Biochemist: Our target is a Zn-ribbon domain-containing OB-fold protein from Alphaproteobacteria.

Its sequence: MSLSKRIEPAGQAYDETLAPLVDLGAPEHPGFVERGGEILLVGSQSASSGVRTYPPRSICPDTGARDMQPFMIGPNGTLYAFSEVQVSSSRPTPYMIGYVDFPQGVRVLADVRTSDPAALACDMPVILRAEGGGWFVSPFGAGVSQ

The starting antibody Fv: VH: EVQLQQSGPELVQPGASVKISCKTSGYTFKKRLMHWVKQSHGKSLEWIGGILVRFGEISYKQSFKDKATLTVDKSSSTAYMELNSLTSEDSAVYYCATSAPKYWGQGTLVTVSA VL: DILLTQSPAILSVSPGERVSFSCRASQSFFLLRHWFQQRINGSPRLLIEYEHKLASGIPSRFSGSGSGTDFTLTINSVESEDIADYYCQQFWLLQSTFGSGTKLEIK

Folding the sequences together gives this model.
């Protein structure tokens, strides 16, 4: 079964557990939650335009209104592109990153964790995972493990 | 200038359906939310549902899930609401509204005759 | 569903008096709150957006305040043109809820 065919209802249900993870005055702190055994990113959606962003933001880029509300993304996505980072001033190298397209219409830059980097391919299904207080994506499908 | 122009009044028989149109101008139709609101005579405003035009995603108030169907025609910048299986309880003024909402249509009176 | 409780149902005041409209939400989490005026035979008109920001073209005698679960619309000095119904509203993503409304009468 393709998880990309599951349609989330418009206007996600109100969830008070999002309060600790969303500070609209500090949009550079991306968060995630576990919900029903799944890992979801907490981005934002404009109440006036419906524009969606990750990381979360306080101001809508289309309308300029301060009306962004918490919006969950994932858990399944599609690996659009990936690369190995060889040089970084902020963390040990090498590590894998990729752009992930989610069904909710958001493209997110993510760490990619896999036991077999040579098997990575564009358009490959991936799923959100969490470990040690952080999140990443991993290949999702038959016989593939992190 | 943002304008929302709704279709005219409807007088219908019980059990019939009606489709109300809401033609918009003066803003980018795909960049805004569209809401529908019911107001029975002498009563408060009641949110029916909304559509995120860009993605075609719809949310309904639970009591309207089996009553109302929201659609859009992006090429004509027109939103629609169809009400089915009409009863006297459905007699009301129906509004479309866009943004948060900021801009409202003039309302469409629907009367379901006995 | 999130509930909005408006009180009172009717306010009767004399011209020039200060009047306040009350709205209480059952939950406060990241909800956007607006106030609307509706005159007889008219469409709703936005007065206050995002709890306290005065909408364009609205007289300065109107103001909004509050946070969390409680918020208030105030008319500093009521005028005869203010005869209307007043609604609070809140918005969660695509979902919206209106309060039951408060009718303002001028003696």
């Amino acid at each position: 079964m393709s998880l990309s065919k599951r349609i989330e209802p418009a206007g996600q249900a109100y969830d008070e557990t999002l309060a600790p993870l969303v500070d609209l005055g500090a949009p550079e702190h991306p968060g995630f939650v576990e919900r029903g055994g799944e890992i979801l990113l907490v981005g934002s959606q404009s109440a006036s335009s419906g524009v969606r962003t990750y990381p979360p933001r306080s101001i809508c880029p289309d309308t300029g209104a301060r009306d962004m509300q918490p919006f969950m993304i994932g858990p399944n996505g599609t690996l659009y592109a990936f690369s190995e980072v060889q040089v970084s001033s902020s963390r040990p190298t090498p590590y894998m990153i990729g752009y992930v397209d989610f069904p909710q219409g958001v493209r997110v830059l993510a760490d990619v964790r896999t036991s077999d980097p040579a098997a990575l391919a564009c358009d490959m299904p991936v799923i959100l995972r969490a470990e040690g207080g952080g999140w990443f994506v991993s290949p999702f499908g038959a016989g593939v493990s992190q | 200038e943002v304008q929302l122009q709704q279709s005219g009044p409807e007088l219908v028989q019980p059990g019939a359906s009606v489709k109300i149109s809401c033609k918009t101008s003066g803003y980018t139709f795909k960049k805004r939310l569209m809401h529908w609101v019911k107001q029975s005579h002498g009563k408060s405003l009641e949110w029916i549902g909304g559509i995120l035009v860009r993605f075609g995603e719809i949310s309904y108030k639970q009591s309207f899930k089996d009553k109302a169907t929201l659609t859009v025609d992006k090429s004509s910048s027109t939103a629609y609401m169809e009400l089915n299986s009409l009863t006297s309880e459905d007699s009301a003024v129906y509004y479309c509204a866009t943004s948060a909402p900021k801009y409202w249509g003039q309302g469409t009176l629907v009367t379901v005759s006995a | 569903d999130i509930l909005l409780t408006q009180s009172p149902a009717i306010l009767s005041v004399s011209p020039g008096e200060r009047v306040s409209f009350s709205c209480r939400a059952s939950q406060s989490f990241f909800l956007l709150r607006h106030w609307f005026q509706q005159r007889i035979n008219g469409s709703p008109r936005l007065l206050i957006e995002y709890e306290h920001k005065l909408a364009s073209g609205i007289p300065s005698r109107f103001s909004g305040s509050g946070s969390g679960t409680d918020f208030t619309l105030t008319i500093n000095s009521v005028e005869s043109e203010d005869i209307a119904d007043y609604y609070c509203q809140q918005f969660w993503l695509l979902q919206s809820t209106f309060g039951s409304g408060t009718k303002l009468e001028i003696k």

What is the site like?

Structural biologist: Mostly loops, with some strand and a little helix. Every structure and outcome here comes from computation, not from measurement. H: and L: mark the antibody's heavy and light chains, each numbered sequentially; unprefixed residues are the target's.

Biochemist: Would H:arginine 32 to threonine with H:alanine 100 to tyrosine count as affinity-maturing?

Structural biologist: No, predicted affinity erodes. Neither design docks convincingly, so contacts can't explain why. The starting design remains the current lead.

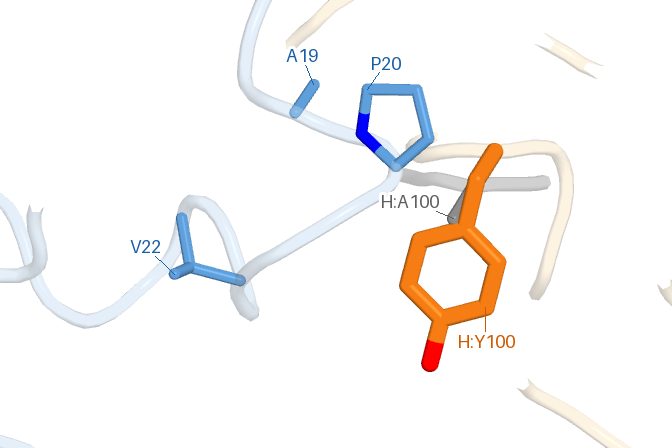
H:alanine 100 to tyrosine near Ala19, Pro20 and Val22, with the old binder overlaid on the new pose (old side chain gray, new orange, target blue). Here and below, any dashes link polar atoms that lie close in one sampled model; the text counts only contacts that most of the models share.

Biochemist: Does H:phenylalanine 55 to tyrosine with L:tryptophan 92 to tyrosine improve binding, or is it a liability?

Structural biologist: It improves predicted binding and becomes the lead. A credible complex emerges: H:Tyr55 lies against Arg52 and hydrogen-bonds to its backbone, while L:Tyr92 meets Tyr14 and Gln69 and bonds to Pro70's backbone. Both swaps add hydroxyls, and either could be responsible.

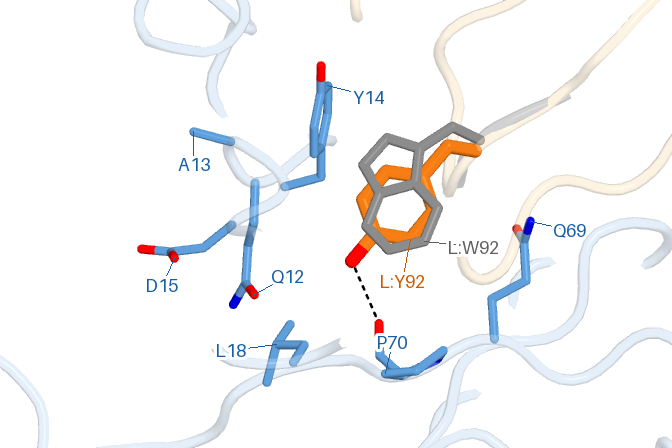
L:tryptophan 92 to tyrosine, with Tyr14, Gln69 and Pro70.

Biochemist: Any binding benefit from L:leucine 94 to threonine?

Structural biologist: Yes, a predicted benefit, and it carries forward. This CDR-L3 residue goes from grazing Ala10 to grazing Gln45, while L:Phe29's backbone gains a hydrogen bond to Tyr14. The effect may be indirect.

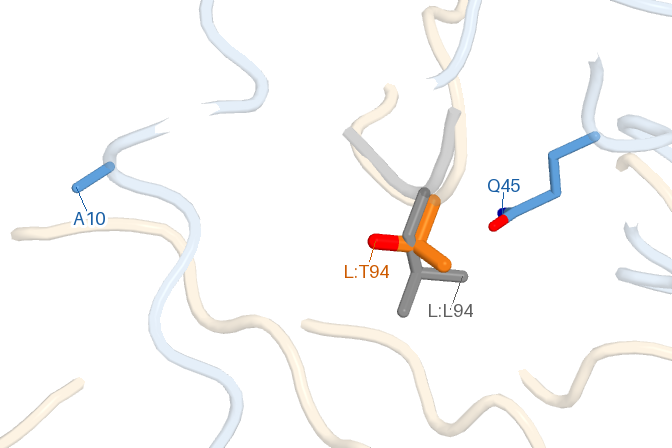
L:leucine 94 to threonine, with Ala10 and Gln45.

Biochemist: Would ordering H:leucine 52 to phenylalanine with L:serine 28 to asparagine give me a better binder?

Structural biologist: No, a far worse one is predicted, with no reliable placement. H:Leu52 sits against Gly50, whereas L:Ser28 only brushes Tyr14. A ring might crowd Gly50, but neither swap is isolated.

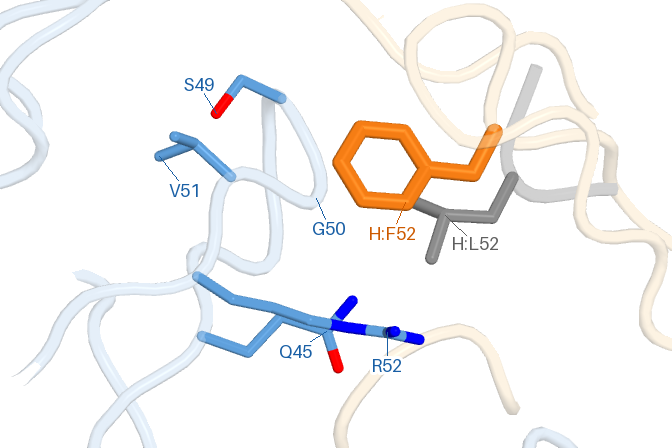
H:leucine 52 to phenylalanine, with Gly50, Val51 and Arg52.

Biochemist: Does L:phenylalanine 29 to threonine with L:tyrosine 50 to glutamine outperform the current lead?

Structural biologist: No, their modelled binding is alike, so the lead stays. L:Thr29 contacts Ala19 instead of bonding to Tyr14. L:Gln50 trades contacts with Ala65 and Asp67 for a hydrogen bond to Arg66's backbone. Gains and losses may cancel.

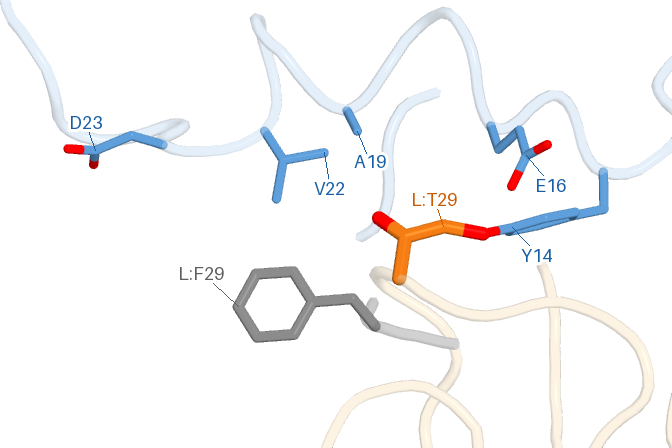
L:phenylalanine 29 to threonine, with Tyr14, Glu16 and Ala19.

Biochemist: Would H:isoleucine 58 to glycine with L:tyrosine 92 to methionine mature affinity?

Structural biologist: No, computed affinity erodes sharply, and docking becomes uncertain. H:Ile58 rests against Ser4 and Lys5 and pairs backbones with Lys5 and Ile7, which flexible glycine might loosen. Methionine removes the ring beside Tyr14 and Gln69. Either loss could matter.

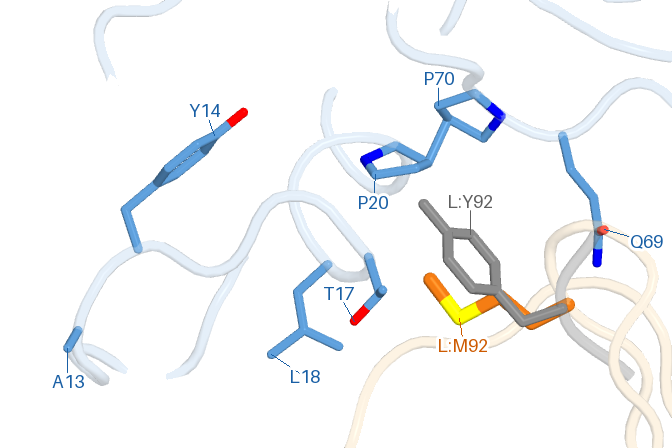
L:tyrosine 92 to methionine, with Tyr14, Gln69 and Pro70.

Biochemist: Is combining H:glutamate 57 to aspartate, H:isoleucine 58 to phenylalanine and H:serine 99 to alanine an improvement or a liability?

Structural biologist: A large predicted liability, leaving no trustworthy complex. In the lead, H:Glu57 forms a salt bridge with Arg52, H:Ile58 lies along the target's N-terminal stretch, and H:Ser99 meets Ser48. Aspartate may fall short of Arg52, though all three swaps are suspects.

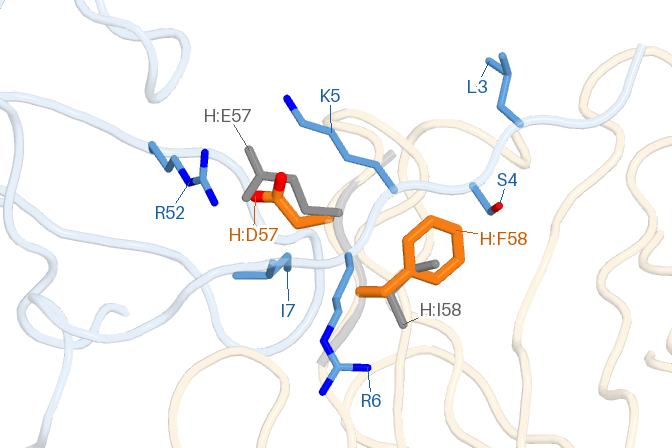
H:glutamate 57 to aspartate and H:isoleucine 58 to phenylalanine, overlaid on the earlier pose, with Lys5, Ile7 and Arg52.

Biochemist: Any benefit from H:leucine 52 to asparagine with L:tyrosine 92 to phenylalanine?

Structural biologist: Yes, a predicted benefit, making this the lead. H:Asn52 keeps the Gly50 contact and adds a hydrogen bond to its backbone, a natural partner for a small amide. L:Phe92 retains Tyr14 but gives up Gln69 and Pro70.

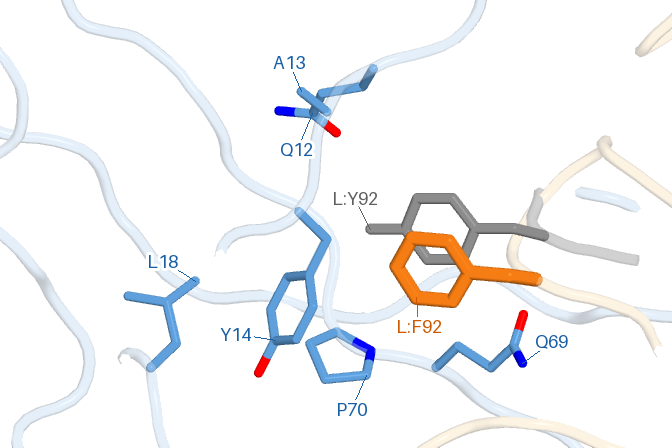
L:tyrosine 92 to phenylalanine, with Tyr14, Gln69 and Pro70.

Biochemist: Would reverting L:phenylalanine 92 to tyrosine give me a better binder?

Structural biologist: No, an equivalent one is expected, so L:Phe92 stays. Either ring lies against Tyr14. The hydroxyl seems dispensable here, which points to H:Asn52 as the source of the previous gain.

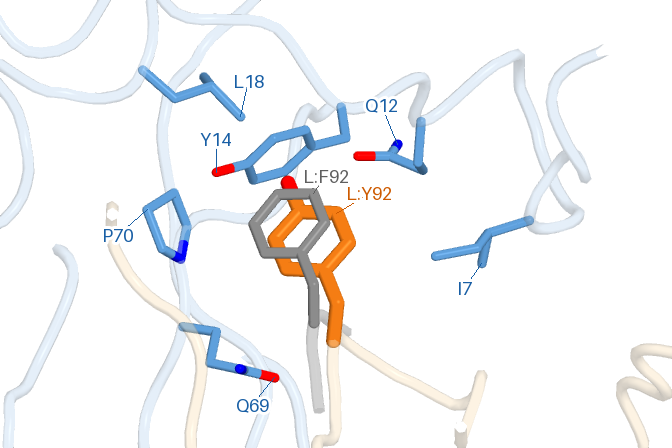
L:phenylalanine 92 to tyrosine, with Gln12, Tyr14 and Gln69.

Biochemist: Does the L:phenylalanine 30 to tyrosine variant outperform the current lead?

Structural biologist: No, they are predicted to perform alike, and the lead stands. Both rings contact Tyr14, Ala19 and Pro70. Tyrosine adds hydrogen bonds to the Ala19 and Val22 backbones, perhaps only repaying the cost of shedding water.

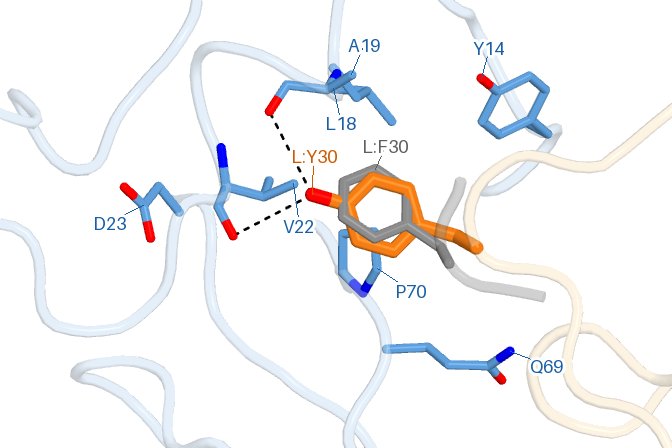
L:phenylalanine 30 to tyrosine, with Tyr14, Ala19, Val22 and Pro70.

Biochemist: Would L:phenylalanine 30 to tyrosine, L:phenylalanine 91 to valine and L:phenylalanine 92 to tyrosine together be affinity-maturing?

Structural biologist: Yes, predicted affinity matures, and all three carry forward. L:Tyr30 and L:Tyr92 gain hydrogen bonds to the backbones of Asp15 and Ala13, respectively. L:Val91 loses Ala47 but keeps its backbone bond to Gln69, and L:Thr94 now bonds to Gln45. Each tyrosine alone is neutral, so valine or the combination may let the loops settle differently.

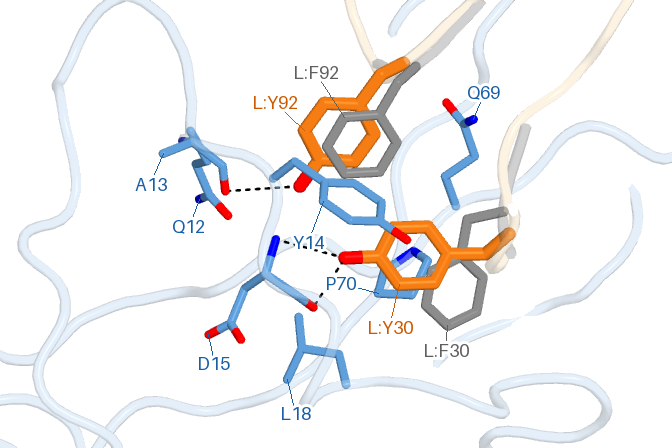
L:phenylalanine 30 to tyrosine and L:phenylalanine 92 to tyrosine, with Ala13, Tyr14 and Asp15.

Biochemist: Does H:serine 99 to glycine with L:phenylalanine 29 to valine help binding or hurt it?

Structural biologist: It's a predicted liability. H:Gly99 only skims Ser48, where serine sits snugly, and L:Val29 keeps the backbone bond to Tyr14 but loses Ala19. H:Lys31 also leaves Asp62. The smaller side chains may loosen the fit.

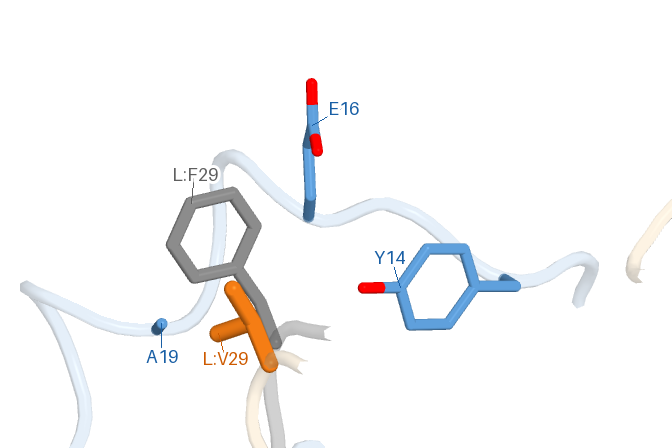
L:phenylalanine 29 to valine, with Tyr14, Glu16 and Ala19.

Biochemist: Any benefit from H:alanine 100 to valine with L:leucine 32 to phenylalanine?

Structural biologist: No benefit or harm is predicted, so neither is kept. H:Val100 loses alanine's faint touch on Ala47 and Ser48. L:Phe32 keeps Asp67 and Gln69 and adds Arg66, but a larger hydrophobe may offer these polar neighbours little.

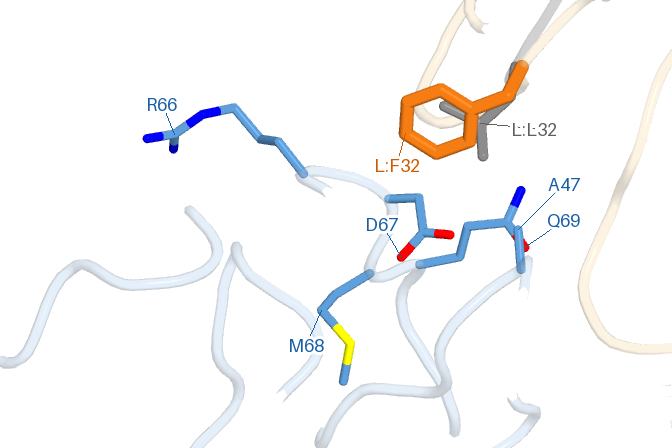
L:leucine 32 to phenylalanine, with Arg66, Asp67 and Gln69.

Biochemist: Would ordering H:isoleucine 58 to valine get me a better binder?

Structural biologist: No, an equivalent one by prediction, so isoleucine stays. In this lead it no longer holds the target consistently, and valine merely brushes Glu8, Pro9 and Ala10, so little seems at stake.

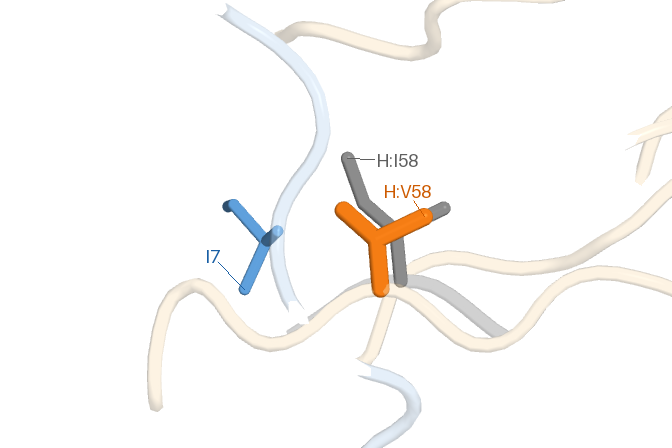
H:isoleucine 58 to valine, with Ile7.

Biochemist: Does H:alanine 100 to isoleucine with L:phenylalanine 29 to valine outperform the current lead?

Structural biologist: No, computed binding is alike, and the lead holds. H:Ile100 makes fuller contact with Ser48 as H:Ser99 loses it. L:Val29 retains Tyr14 and Ala19 and adds Glu16. That casts suspicion on H:Gly99 in the earlier pairing, although isoleucine could be compensating here.

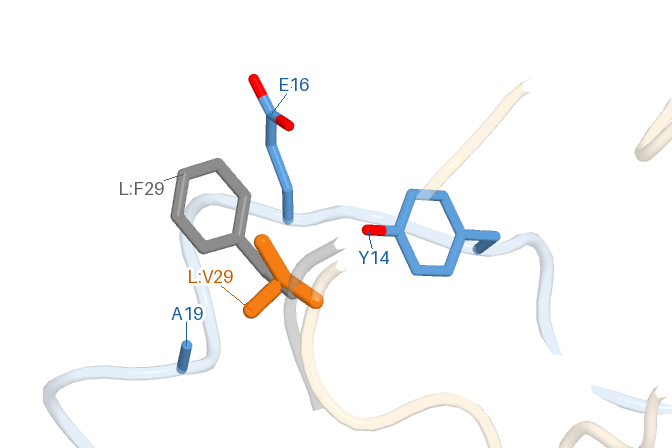
L:phenylalanine 29 to valine, with Tyr14, Glu16 and Ala19.

Biochemist: Would H:glutamate 57 to valine with L:leucine 31 to lysine mature affinity?

Structural biologist: No, predicted affinity erodes severely, and no dependable docking remains. Valine cannot form H:Glu57's salt bridge with Arg52, and lysine puts a charge where L:Leu31 meets Tyr14. Either could explain it.

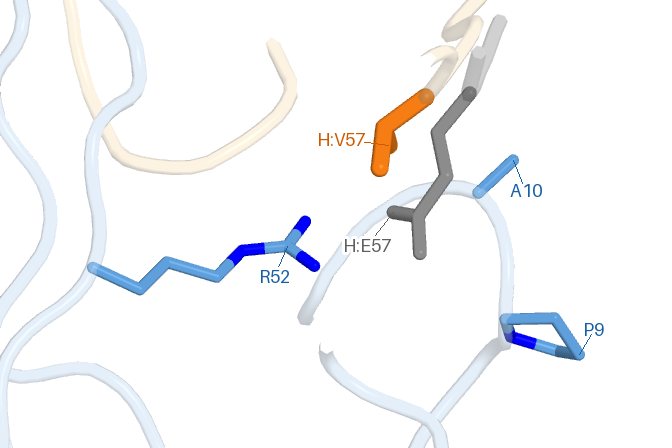
H:glutamate 57 to valine, overlaid on the earlier pose, with Pro9, Ala10 and Arg52.

Biochemist: Which design comes out best overall?

Structural biologist: The one carrying H:Asn52, H:Tyr55, L:Tyr30, L:Val91, L:Tyr92 and L:Thr94. Its interface is confidently modelled, and its predicted binding is far better than the starting design's.

Its sequence: VH: EVQLQQSGPELVQPGASVKISCKTSGYTFKKRLMHWVKQSHGKSLEWIGGINVRYGEISYKQSFKDKATLTVDKSSSTAYMELNSLTSEDSAVYYCATSAPKYWGQGTLVTVSA VL: DILLTQSPAILSVSPGERVSFSCRASQSFYLLRHWFQQRINGSPRLLIEYEHKLASGIPSRFSGSGSGTDFTLTINSVESEDIADYYCQQVYLTQSTFGSGTKLEIK

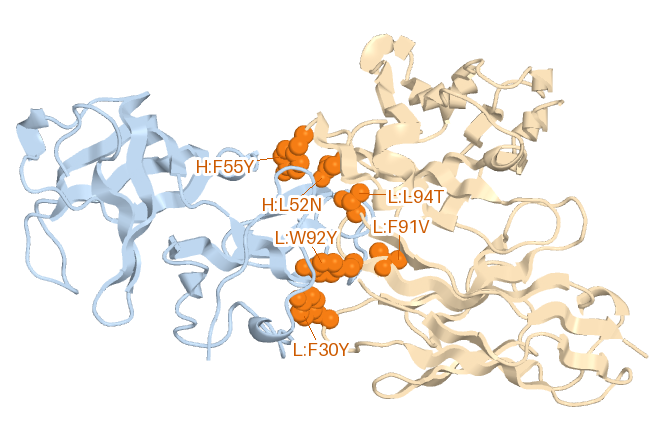
The whole final complex, with the target pale blue, the binder pale orange and side chains that differ from the start as orange spheres.

Biochemist: So what does this target want from a binder?

Structural biologist: The predictions favor surrounding Tyr14 with aromatic rings at L:30 and L:92 and a hydrophobe at L:31. The tyrosines do best alongside L:Val91, and small, polar L:Thr94 suits Gln45, while light-chain backbone bonds hold Gln69. In CDR-H2, they favor a small amide at H:52 for Gly50's backbone, tyrosine at H:55 for Arg52's backbone, and glutamate at H:57 for its charge.

They argue against a ring at H:52, shortening or neutralizing H:Glu57, glycine or phenylalanine at H:58, glycine at H:99, lysine at L:31 and losing the ring at L:92, though each warning comes from combined swaps. Extra contacts alone often leave predicted binding unchanged.